# Fitting an antibody to peptidyl-tRNA hydrolase

The surface covered by this antibody Fv combines the target's N-terminal loop, rich in phenylalanine, with the end of a helix and the loop that follows it. The target is an insect peptidyl-tRNA hydrolase.

Target sequence: MLFFSKPLKLVVVIRVDLKLTKGKTASQAAHAAVSCFKKALDTKESVAMKWFNLGQPKIVLKVDTEDEIMNLRQKAIDSDLVTALIRDAGRTQIASNTVTCLGIGPDYDEKIDAIVKDLKLL

Starting design: VH: EVQLVESGGGLVQPGGSLRLSCVASGFTFSGSPMNWVRQAPGKGLEWLSYISRFSLEIYYADSVKGRFTISRDNAKNSMYLQMNSLRAEDTAVYYCVRAIIRRIPSITAENLDSWGQGTLVTVSS VL: DIVMTQSPLSLPVTPGEPASISCRSSQSLVFDDYNILDWYLQKPGQSPQLLIYLASNRASGVPDRFSGSGSGTDFTLKISRVEAEDVGVYYCMQFFQSRTFGQGTRLEIK

Predicted starting complex, target first:
Amino acid sequence: MLFFSKPLKLVVVIRVDLKLTKGKTASQAAHAAVSCFKKALDTKESVAMKWFNLGQPKIVLKVDTEDEIMNLRQKAIDSDLVTALIRDAGRTQIASNTVTCLGIGPDYDEKIDAIVKDLKLL
Amino acid sequence: EVQLVESGGGLVQPGGSLRLSCVASGFTFSGSPMNWVRQAPGKGLEWLSYISRFSLEIYYADSVKGRFTISRDNAKNSMYLQMNSLRAEDTAVYYCVRAIIRRIPSITAENLDSWGQGTLVTVSS
Amino acid sequence: DIVMTQSPLSLPVTPGEPASISCRSSQSLVFDDYNILDWYLQKPGQSPQLLIYLASNRASGVPDRFSGSGSGTDFTLKISRVEAEDVGVYYCMQFFQSRTFGQGTRLEIK
């Protein structure tokens, strides 16, 4: 199955209540994606490499609270999905160690959608 | 106006070496996996090799494994095939081929959608 | 390895008449609801061009007189009304396991 697969994606869920700048949001999302791929290479290598080779689809979603992030993270862990919880170092925009976003995957669309299908695009 | 232009074909003796080049234009080269396919004169098509977008996955047909090396340079929009230990049965037109990644419901698939004009390699004493 | 067998190998056709080309694989090419098989046309003096992808989907710019069908191990390419520009060699290709072409079907005007 080198040249086809069930659809795969990586999802990043951003906290829009923090009102981060566009640049900060982009950098935090990038951090989540890199951390997710690194972890997936270590634990789900075949899935990670299929996602990487087949176009690396990425979807950015939004939520309004840290509690929503932590609930999604627990559901993803319970579903055997790779996650990366991203915290800001506390530079100019928010307090130190603030949860900013959550990466989920890469994994099959149907598995991730069971967790995130009701969330809105950023 | 996708264009794939092969070069470097020619006459070579058995046991010799040859390096083919393919220059791409009209699309984002680093967005597409690439392939080599050959066709012996008057014969059918044979897939030879694959290289992923960033060279992290490389595959070969058994007929050329260990003798041919695929590579790409995304900064130059170019793909290469280094052919060593050439044999008479390697005589063929060699095609540079783009794979397009199609993401449709329930499947993601790579289809060979664009082919160059080919370059002739003749291996003869 | 998966063997792809085409028939006929040579197909003379009267212009305006239908044509049918068979492709059979040594193993099933089914993945979920999809058949992992493409069709190509190589016109005289030209490089191959994609006609049909995933057994039944016409590639961009391919006339609707071309259609693909079949499932599992048996696949068919049909041309509802052959035109002079349709002359060439038709190849099926599986990509369920690696990539393997059929031996080709030469379509000629008689």

All structures and binding outcomes here come from computer prediction, not measurement. HC and LC mark the antibody's heavy and light chains, and numbering is sequential along each chain. Each mutant is built on and compared with the baseline, the best design so far.

## HC I107L

Q: What happens when HC Ile107, in CDR-H3, becomes leucine?

A: The mutant ranks about level with the baseline and is set aside. Both side chains rest against target Phe4, which suggests that either hydrophobic shape serves.

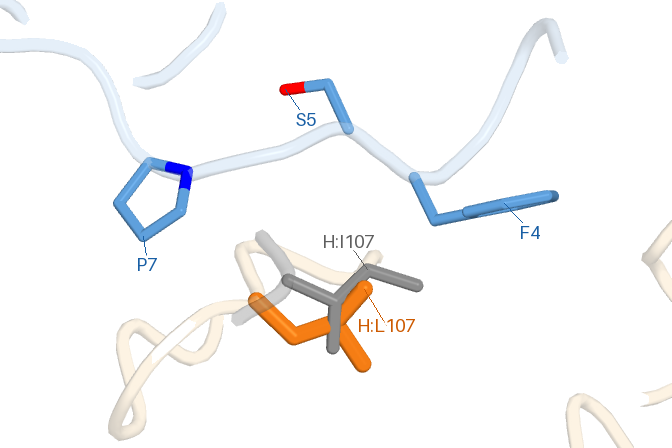
HC I107L near target Phe4, Ser5 and Pro7, with the old side chain gray, the new one orange and target residues blue. In every panel, a dashed line is a polar contact in that particular model; only those that persist from model to model count as bonds in the text.

## HC S106A

Q: What does removing the hydroxyl of neighbouring HC Ser106 do?

A: Predicted binding is essentially unchanged, so serine stays. It only grazes target Ser5, Lys6 and Pro7, and alanine still brushes the latter two. Elsewhere, HC Glu57 loses contact with target Asn53, at no evident cost.

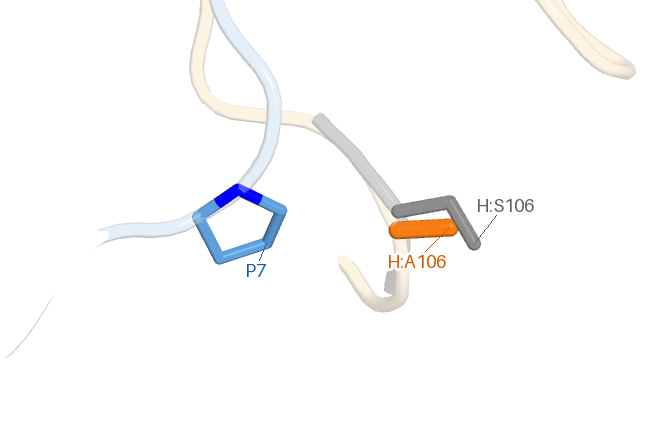
HC S106A beside target Pro7.

## HC A109I

Q: How does the design respond to a bulkier residue at HC Ala109 in CDR-H3?

A: It earns much the same rank, and the baseline stands. Alanine skims target Phe3 and Phe4, whereas isoleucine packs against Phe4. Extra contact need not bring a predicted gain.

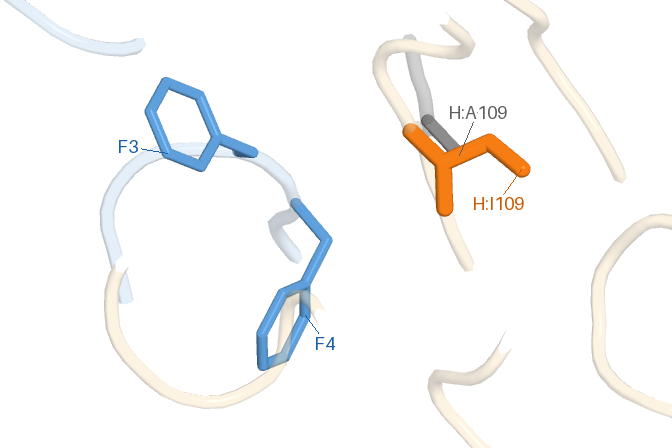
HC A109I with target Phe3 and Phe4.

## HC R103I

Q: What follows from exchanging HC Arg103, in CDR-H3, for isoleucine?

A: The replacement is predicted to weaken binding and is dropped. Arginine hydrogen-bonds to the backbone of target Leu8, lies against target Pro57 and forms a salt bridge with target Asp109. The mutant cannot be placed reliably, plausibly because isoleucine lacks that reach and charge.

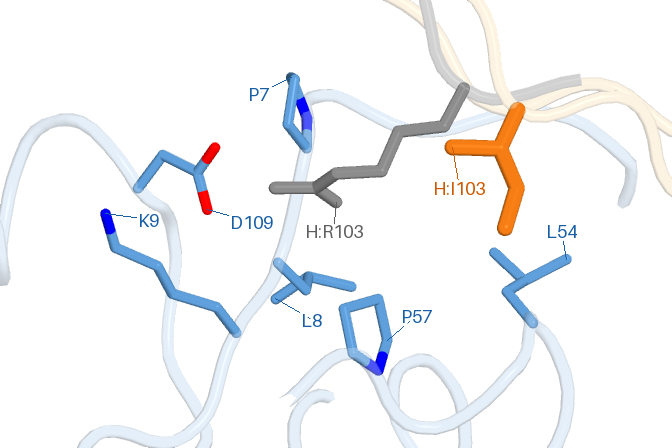
HC R103I with target residues including Leu8, Pro57 and Asp109.

## LC F31G and LC I36T

Q: What if CDR-L1 takes glycine for LC Phe31 and threonine for LC Ile36?

A: The pair gives a predicted loss and is not kept. LC Phe31 covers target Met1, Phe4 and Lys6, and LC Ile36 also meets Phe4. The mutant's binding arrangement is uncertain. Stripping hydrophobic surface from around Phe4 is a likely cause, though neither replacement can be singled out.

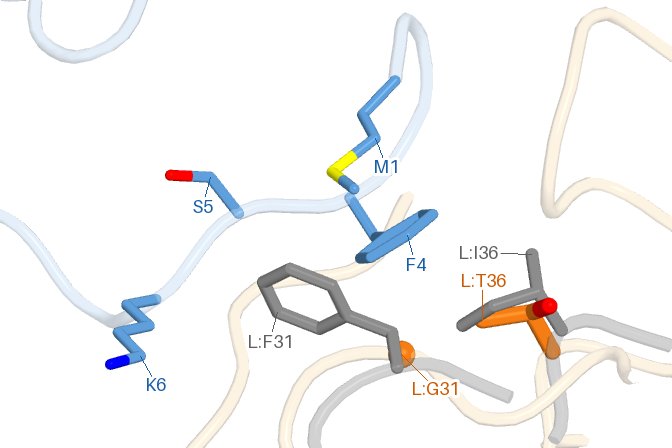
LC F31G and I36T near target Met1, Phe4, Ser5 and Lys6.

## LC F96Y

Q: How does a hydroxyl on LC Phe96, in CDR-L3, affect the design?

A: The ranking hardly moves, and phenylalanine remains. Either ring packs against target Phe4, so the hydroxyl seems tolerated without adding anything.

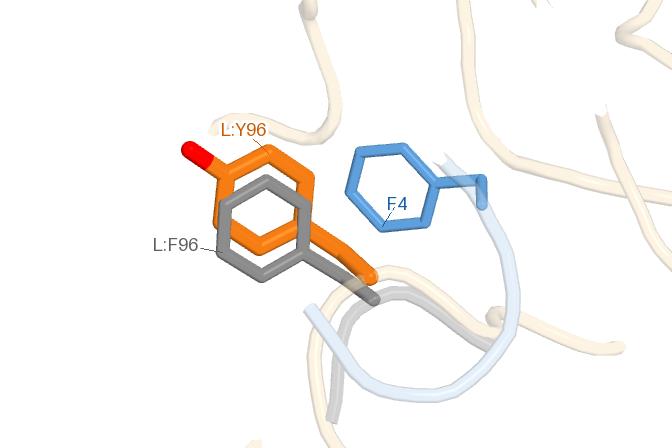
LC F96Y beside target Phe4.

## HC Y59F and HC R103N

Q: What comes of pairing phenylalanine at HC Tyr59, in CDR-H2, with asparagine at HC Arg103?

A: This mutant ranks lower and is discarded. No dependable pose emerges to show whether HC Phe59 keeps tyrosine's contacts with target Leu2 and Phe3. Asparagine, like isoleucine, is shorter than arginine and uncharged, which may explain the result, but Y59F could contribute too.

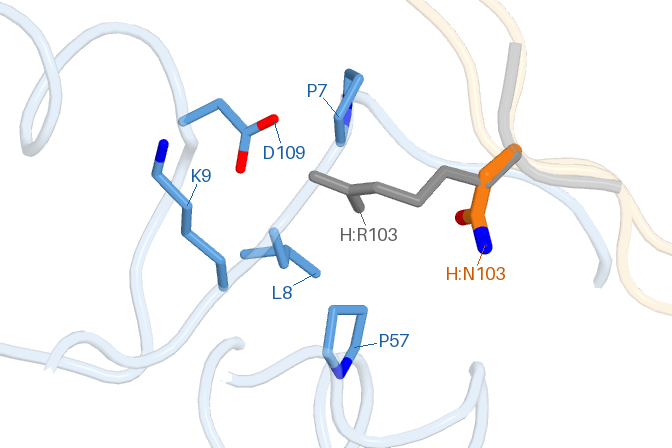
HC R103N with target residues including Leu8, Pro57 and Asp109.

## LC I36A and LC S98G

Q: What is the effect of shrinking LC Ile36 to alanine and LC Ser98, in CDR-L3, to glycine?

A: The predicted loss is large, so the baseline holds. LC Ile36 normally presses on target Phe4, while LC Ser98 only brushes target Phe3. The mutant has no trustworthy pose. Losing isoleucine's packing is the more plausible cause, though the pair leaves this unproven.

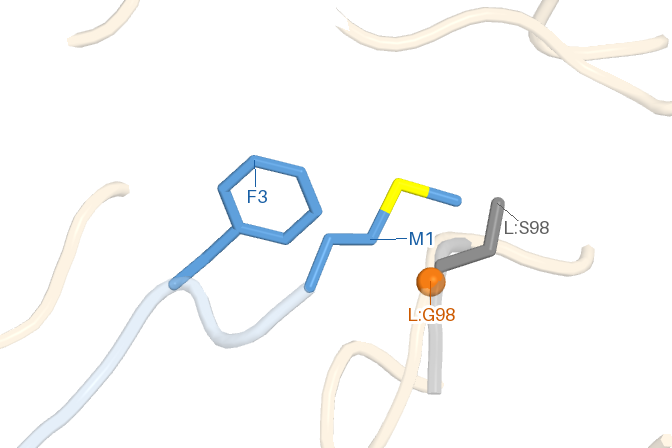
LC S98G near target Met1 and Phe3.

## HC L56N and HC T108V

Q: What if HC Leu56 in CDR-H2 turns polar while HC Thr108 in CDR-H3 turns nonpolar?

A: Together they are predicted to strengthen binding greatly, and the mutant becomes the baseline. HC Asn56 trades leucine's contact with target Phe52 for packing on target Met49 and a hydrogen bond to target Asn53. HC Val108 keeps threonine's backbone hydrogen bond to target Ser5 and its contact with target Leu54, and adds target Pro7.

Elsewhere, framework HC Trp47 reaches target Phe3, while HC Glu57 leaves target Asn53 and HC Glu110 leaves target Leu54. Each replacement appears to match its neighbours, amide to amide and hydrocarbon to hydrocarbon, but their shares of the gain are unknown.

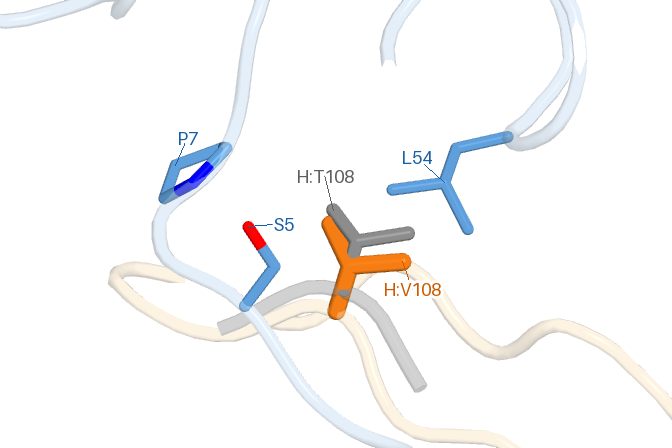
HC T108V with target Ser5, Pro7 and Leu54.

## HC V108I and LC F31Y

Q: How do slightly larger side chains fare at HC Val108 and LC Phe31?

A: The mutant is inferior by the score and is left behind. HC Ile108 preserves valine's contacts, and LC Tyr31 keeps target Phe4 and Lys6 while adding target Met1, which phenylalanine misses in this baseline. The contacts do not explain the loss.

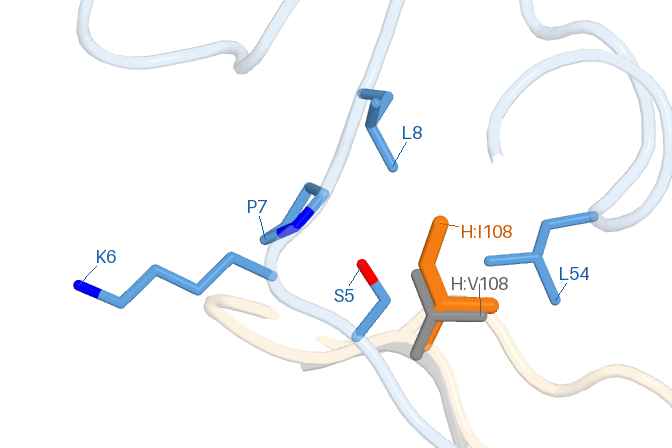
HC V108I with target residues including Ser5, Pro7 and Leu54.

## HC E110L

Q: What does leucine do in place of HC Glu110 in CDR-H3?

A: It brings a predicted gain and joins the baseline. Both residues pack on target Phe3 and hydrogen-bond to it through the backbone, and LC Phe31 now regains target Met1. Leucine probably suits the aromatic ring better, offering similar bulk without a charge that prefers water.

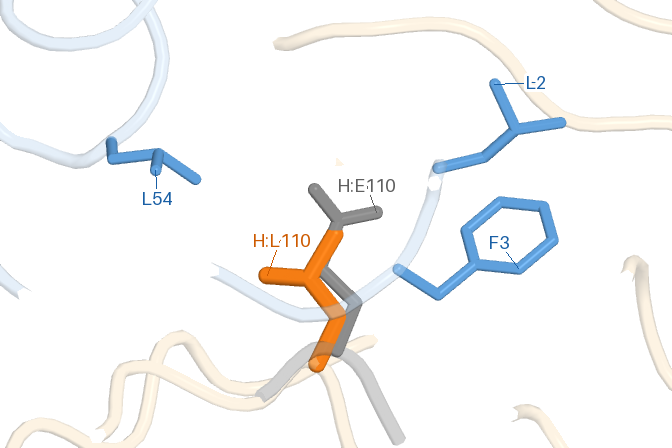
HC E110L with target Leu2, Phe3 and Leu54.

## HC S106I and HC L110A

Q: What happens if HC Ser106 grows to isoleucine as HC Leu110 shrinks to alanine?

A: The mutant ranks far lower, and neither replacement is kept. HC Ile106 merely grazes target Lys6 and Pro7. HC Ala110 still touches target Phe3, but the backbone hydrogen bond disappears. A larger side chain may help hold that bond in place, although bulk at HC 106 could also be responsible.

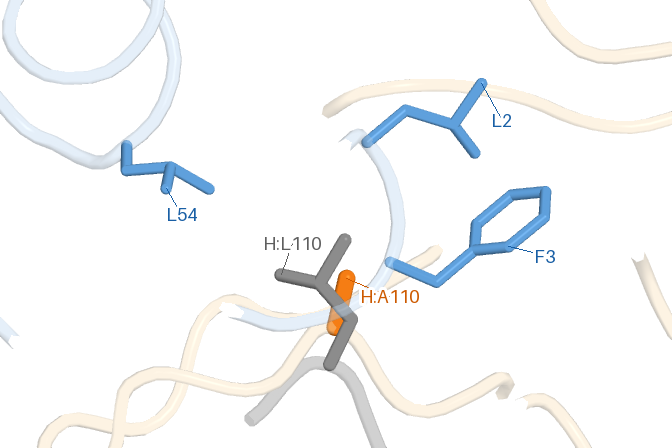
HC L110A with target Leu2, Phe3 and Leu54.

## HC F54I

Q: What changes when HC Phe54, in CDR-H2, gives up its ring for isoleucine?

A: The prediction is close to a tie, leaving the baseline in place. Both residues lie against target Phe52, so hydrophobic contact seems sufficient without an aromatic ring.

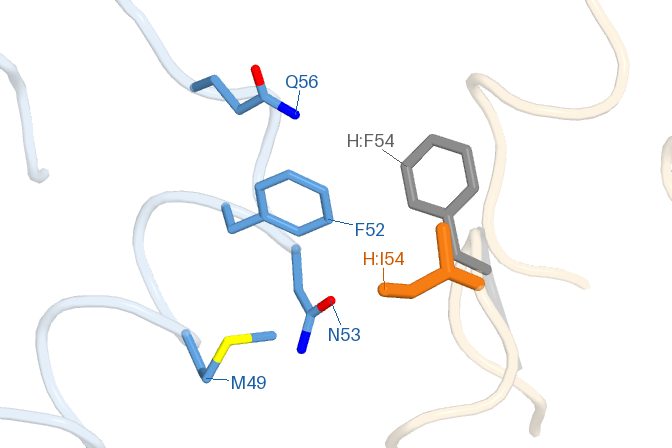
HC F54I with target Met49, Phe52, Asn53 and Gln56.

## HC R53L and HC S106G

Q: How do leucine at HC Arg53, in CDR-H2, and glycine at HC Ser106 work together?

A: The combination is superior by the score and becomes the baseline. Arginine only skims target Phe52, Asn53, Gly55 and Gln56, whereas leucine settles against Asn53. HC Gly106 stays as loosely associated with target Ser5, Lys6 and Pro7 as serine. Closer packing or a more flexible loop could each help, and the pair cannot separate them.

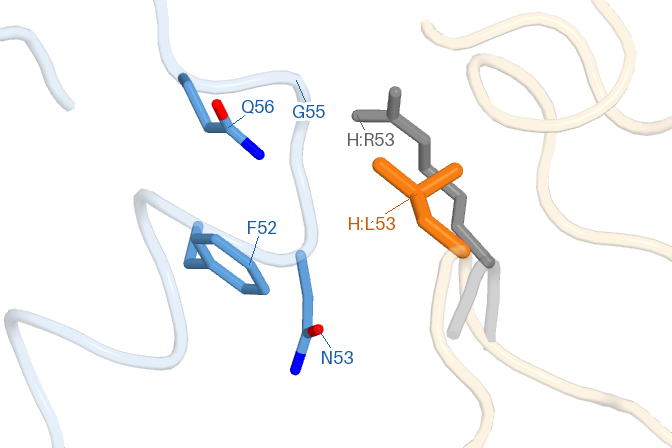
HC R53L with target Phe52, Asn53, Gly55 and Gln56.

## HC L53K and HC V108A

Q: What results from lysine at HC Leu53 combined with alanine at HC Val108?

A: Binding is predicted to weaken, so the baseline is retained. HC Lys53 loses the packing on target Asn53, making only glancing contacts, much like arginine. HC Ala108 keeps the backbone hydrogen bond to target Ser5 but loses valine's packing against it in this baseline. Either loss may matter, despite new contacts from HC Asn56 to target Met49 and from HC Leu110 to target Leu54.

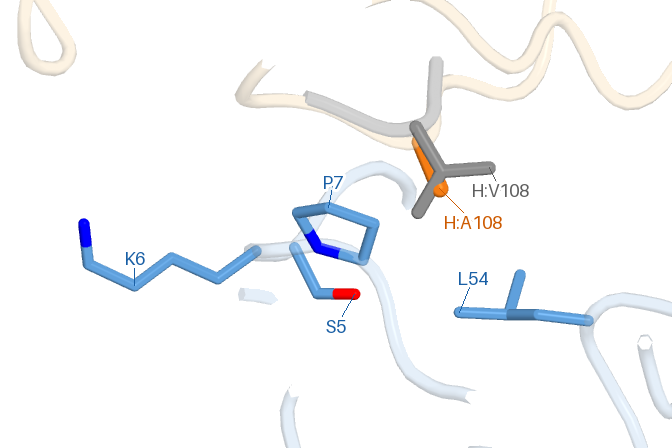
HC V108A with target Ser5, Lys6, Pro7 and Leu54.

## HC I100V and LC S98G

Q: What does trimming HC Ile100, in CDR-H3, to valine do alongside glycine at LC Ser98?

A: There is no clear predicted change, and the pair is not adopted. Neither HC residue contacts the target steadily, and LC Gly98 just brushes target Met1 and Phe3. HC Ser52 gains contact with target Asn53, and HC Asn56 with target Met49. Tolerance of LC S98G here points toward LC I36A as the cause of the earlier loss, though the baseline differs.

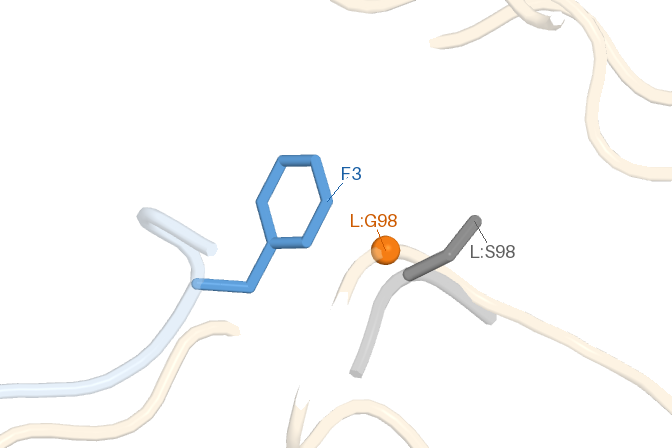
LC S98G beside target Phe3.

## What this target wants from a binder

The best design carries HC R53L, L56N, S106G, T108V and E110L, with LC unchanged. It ranks far higher than the start, and its interface is predicted with confidence.

Final design: VH: EVQLVESGGGLVQPGGSLRLSCVASGFTFSGSPMNWVRQAPGKGLEWLSYISLFSNEIYYADSVKGRFTISRDNAKNSMYLQMNSLRAEDTAVYYCVRAIIRRIPGIVALNLDSWGQGTLVTVSS VL: DIVMTQSPLSLPVTPGEPASISCRSSQSLVFDDYNILDWYLQKPGQSPQLLIYLASNRASGVPDRFSGSGSGTDFTLKISRVEAEDVGVYYCMQFFQSRTFGQGTRLEIK

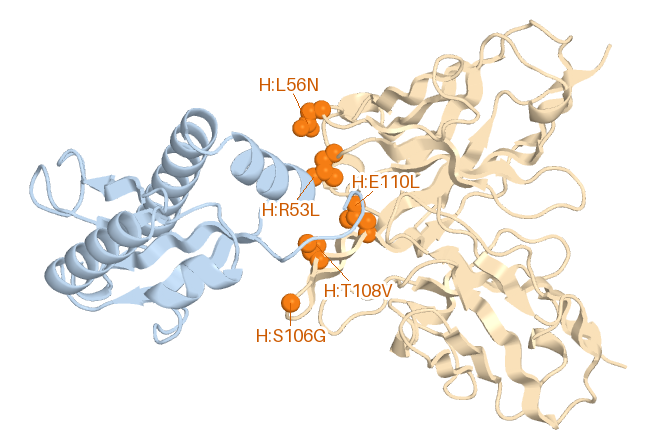
The whole final complex, with the target pale blue, the binder pale orange and side chains that differ from the start as orange spheres.

The predictions favor aromatic and aliphatic side chains around the target's N-terminal phenylalanines. Target Phe3 meets HC Trp47, Tyr50, Tyr59 and Leu110, with LC Phe95 and Arg99. Target Phe4 meets HC Ile107 and LC Phe31, Ile36, Phe95 and Phe96. Medium-sized hydrophobic residues suit HC 108 and 110, whose backbones hydrogen-bond to target Ser5 and Phe3, while LC Asp32 offers a negative charge to target Lys6.

At the helix, the favored arrangement is mixed: hydrophobic HC 54 and 101 meet target Phe52 and Leu54, while target Asn53 receives packing from HC Leu53 and a hydrogen bond from HC Asn56. Arginine remains preferred at HC 103, although only its packing on target Pro57 persists in the final model.

The predictions argue against isoleucine at HC 103 and, less certainly because the replacements come in pairs, against shrinking LC 31 or 36, alanine at HC 108 or 110, a positive charge at HC 53 and bulk at HC 106.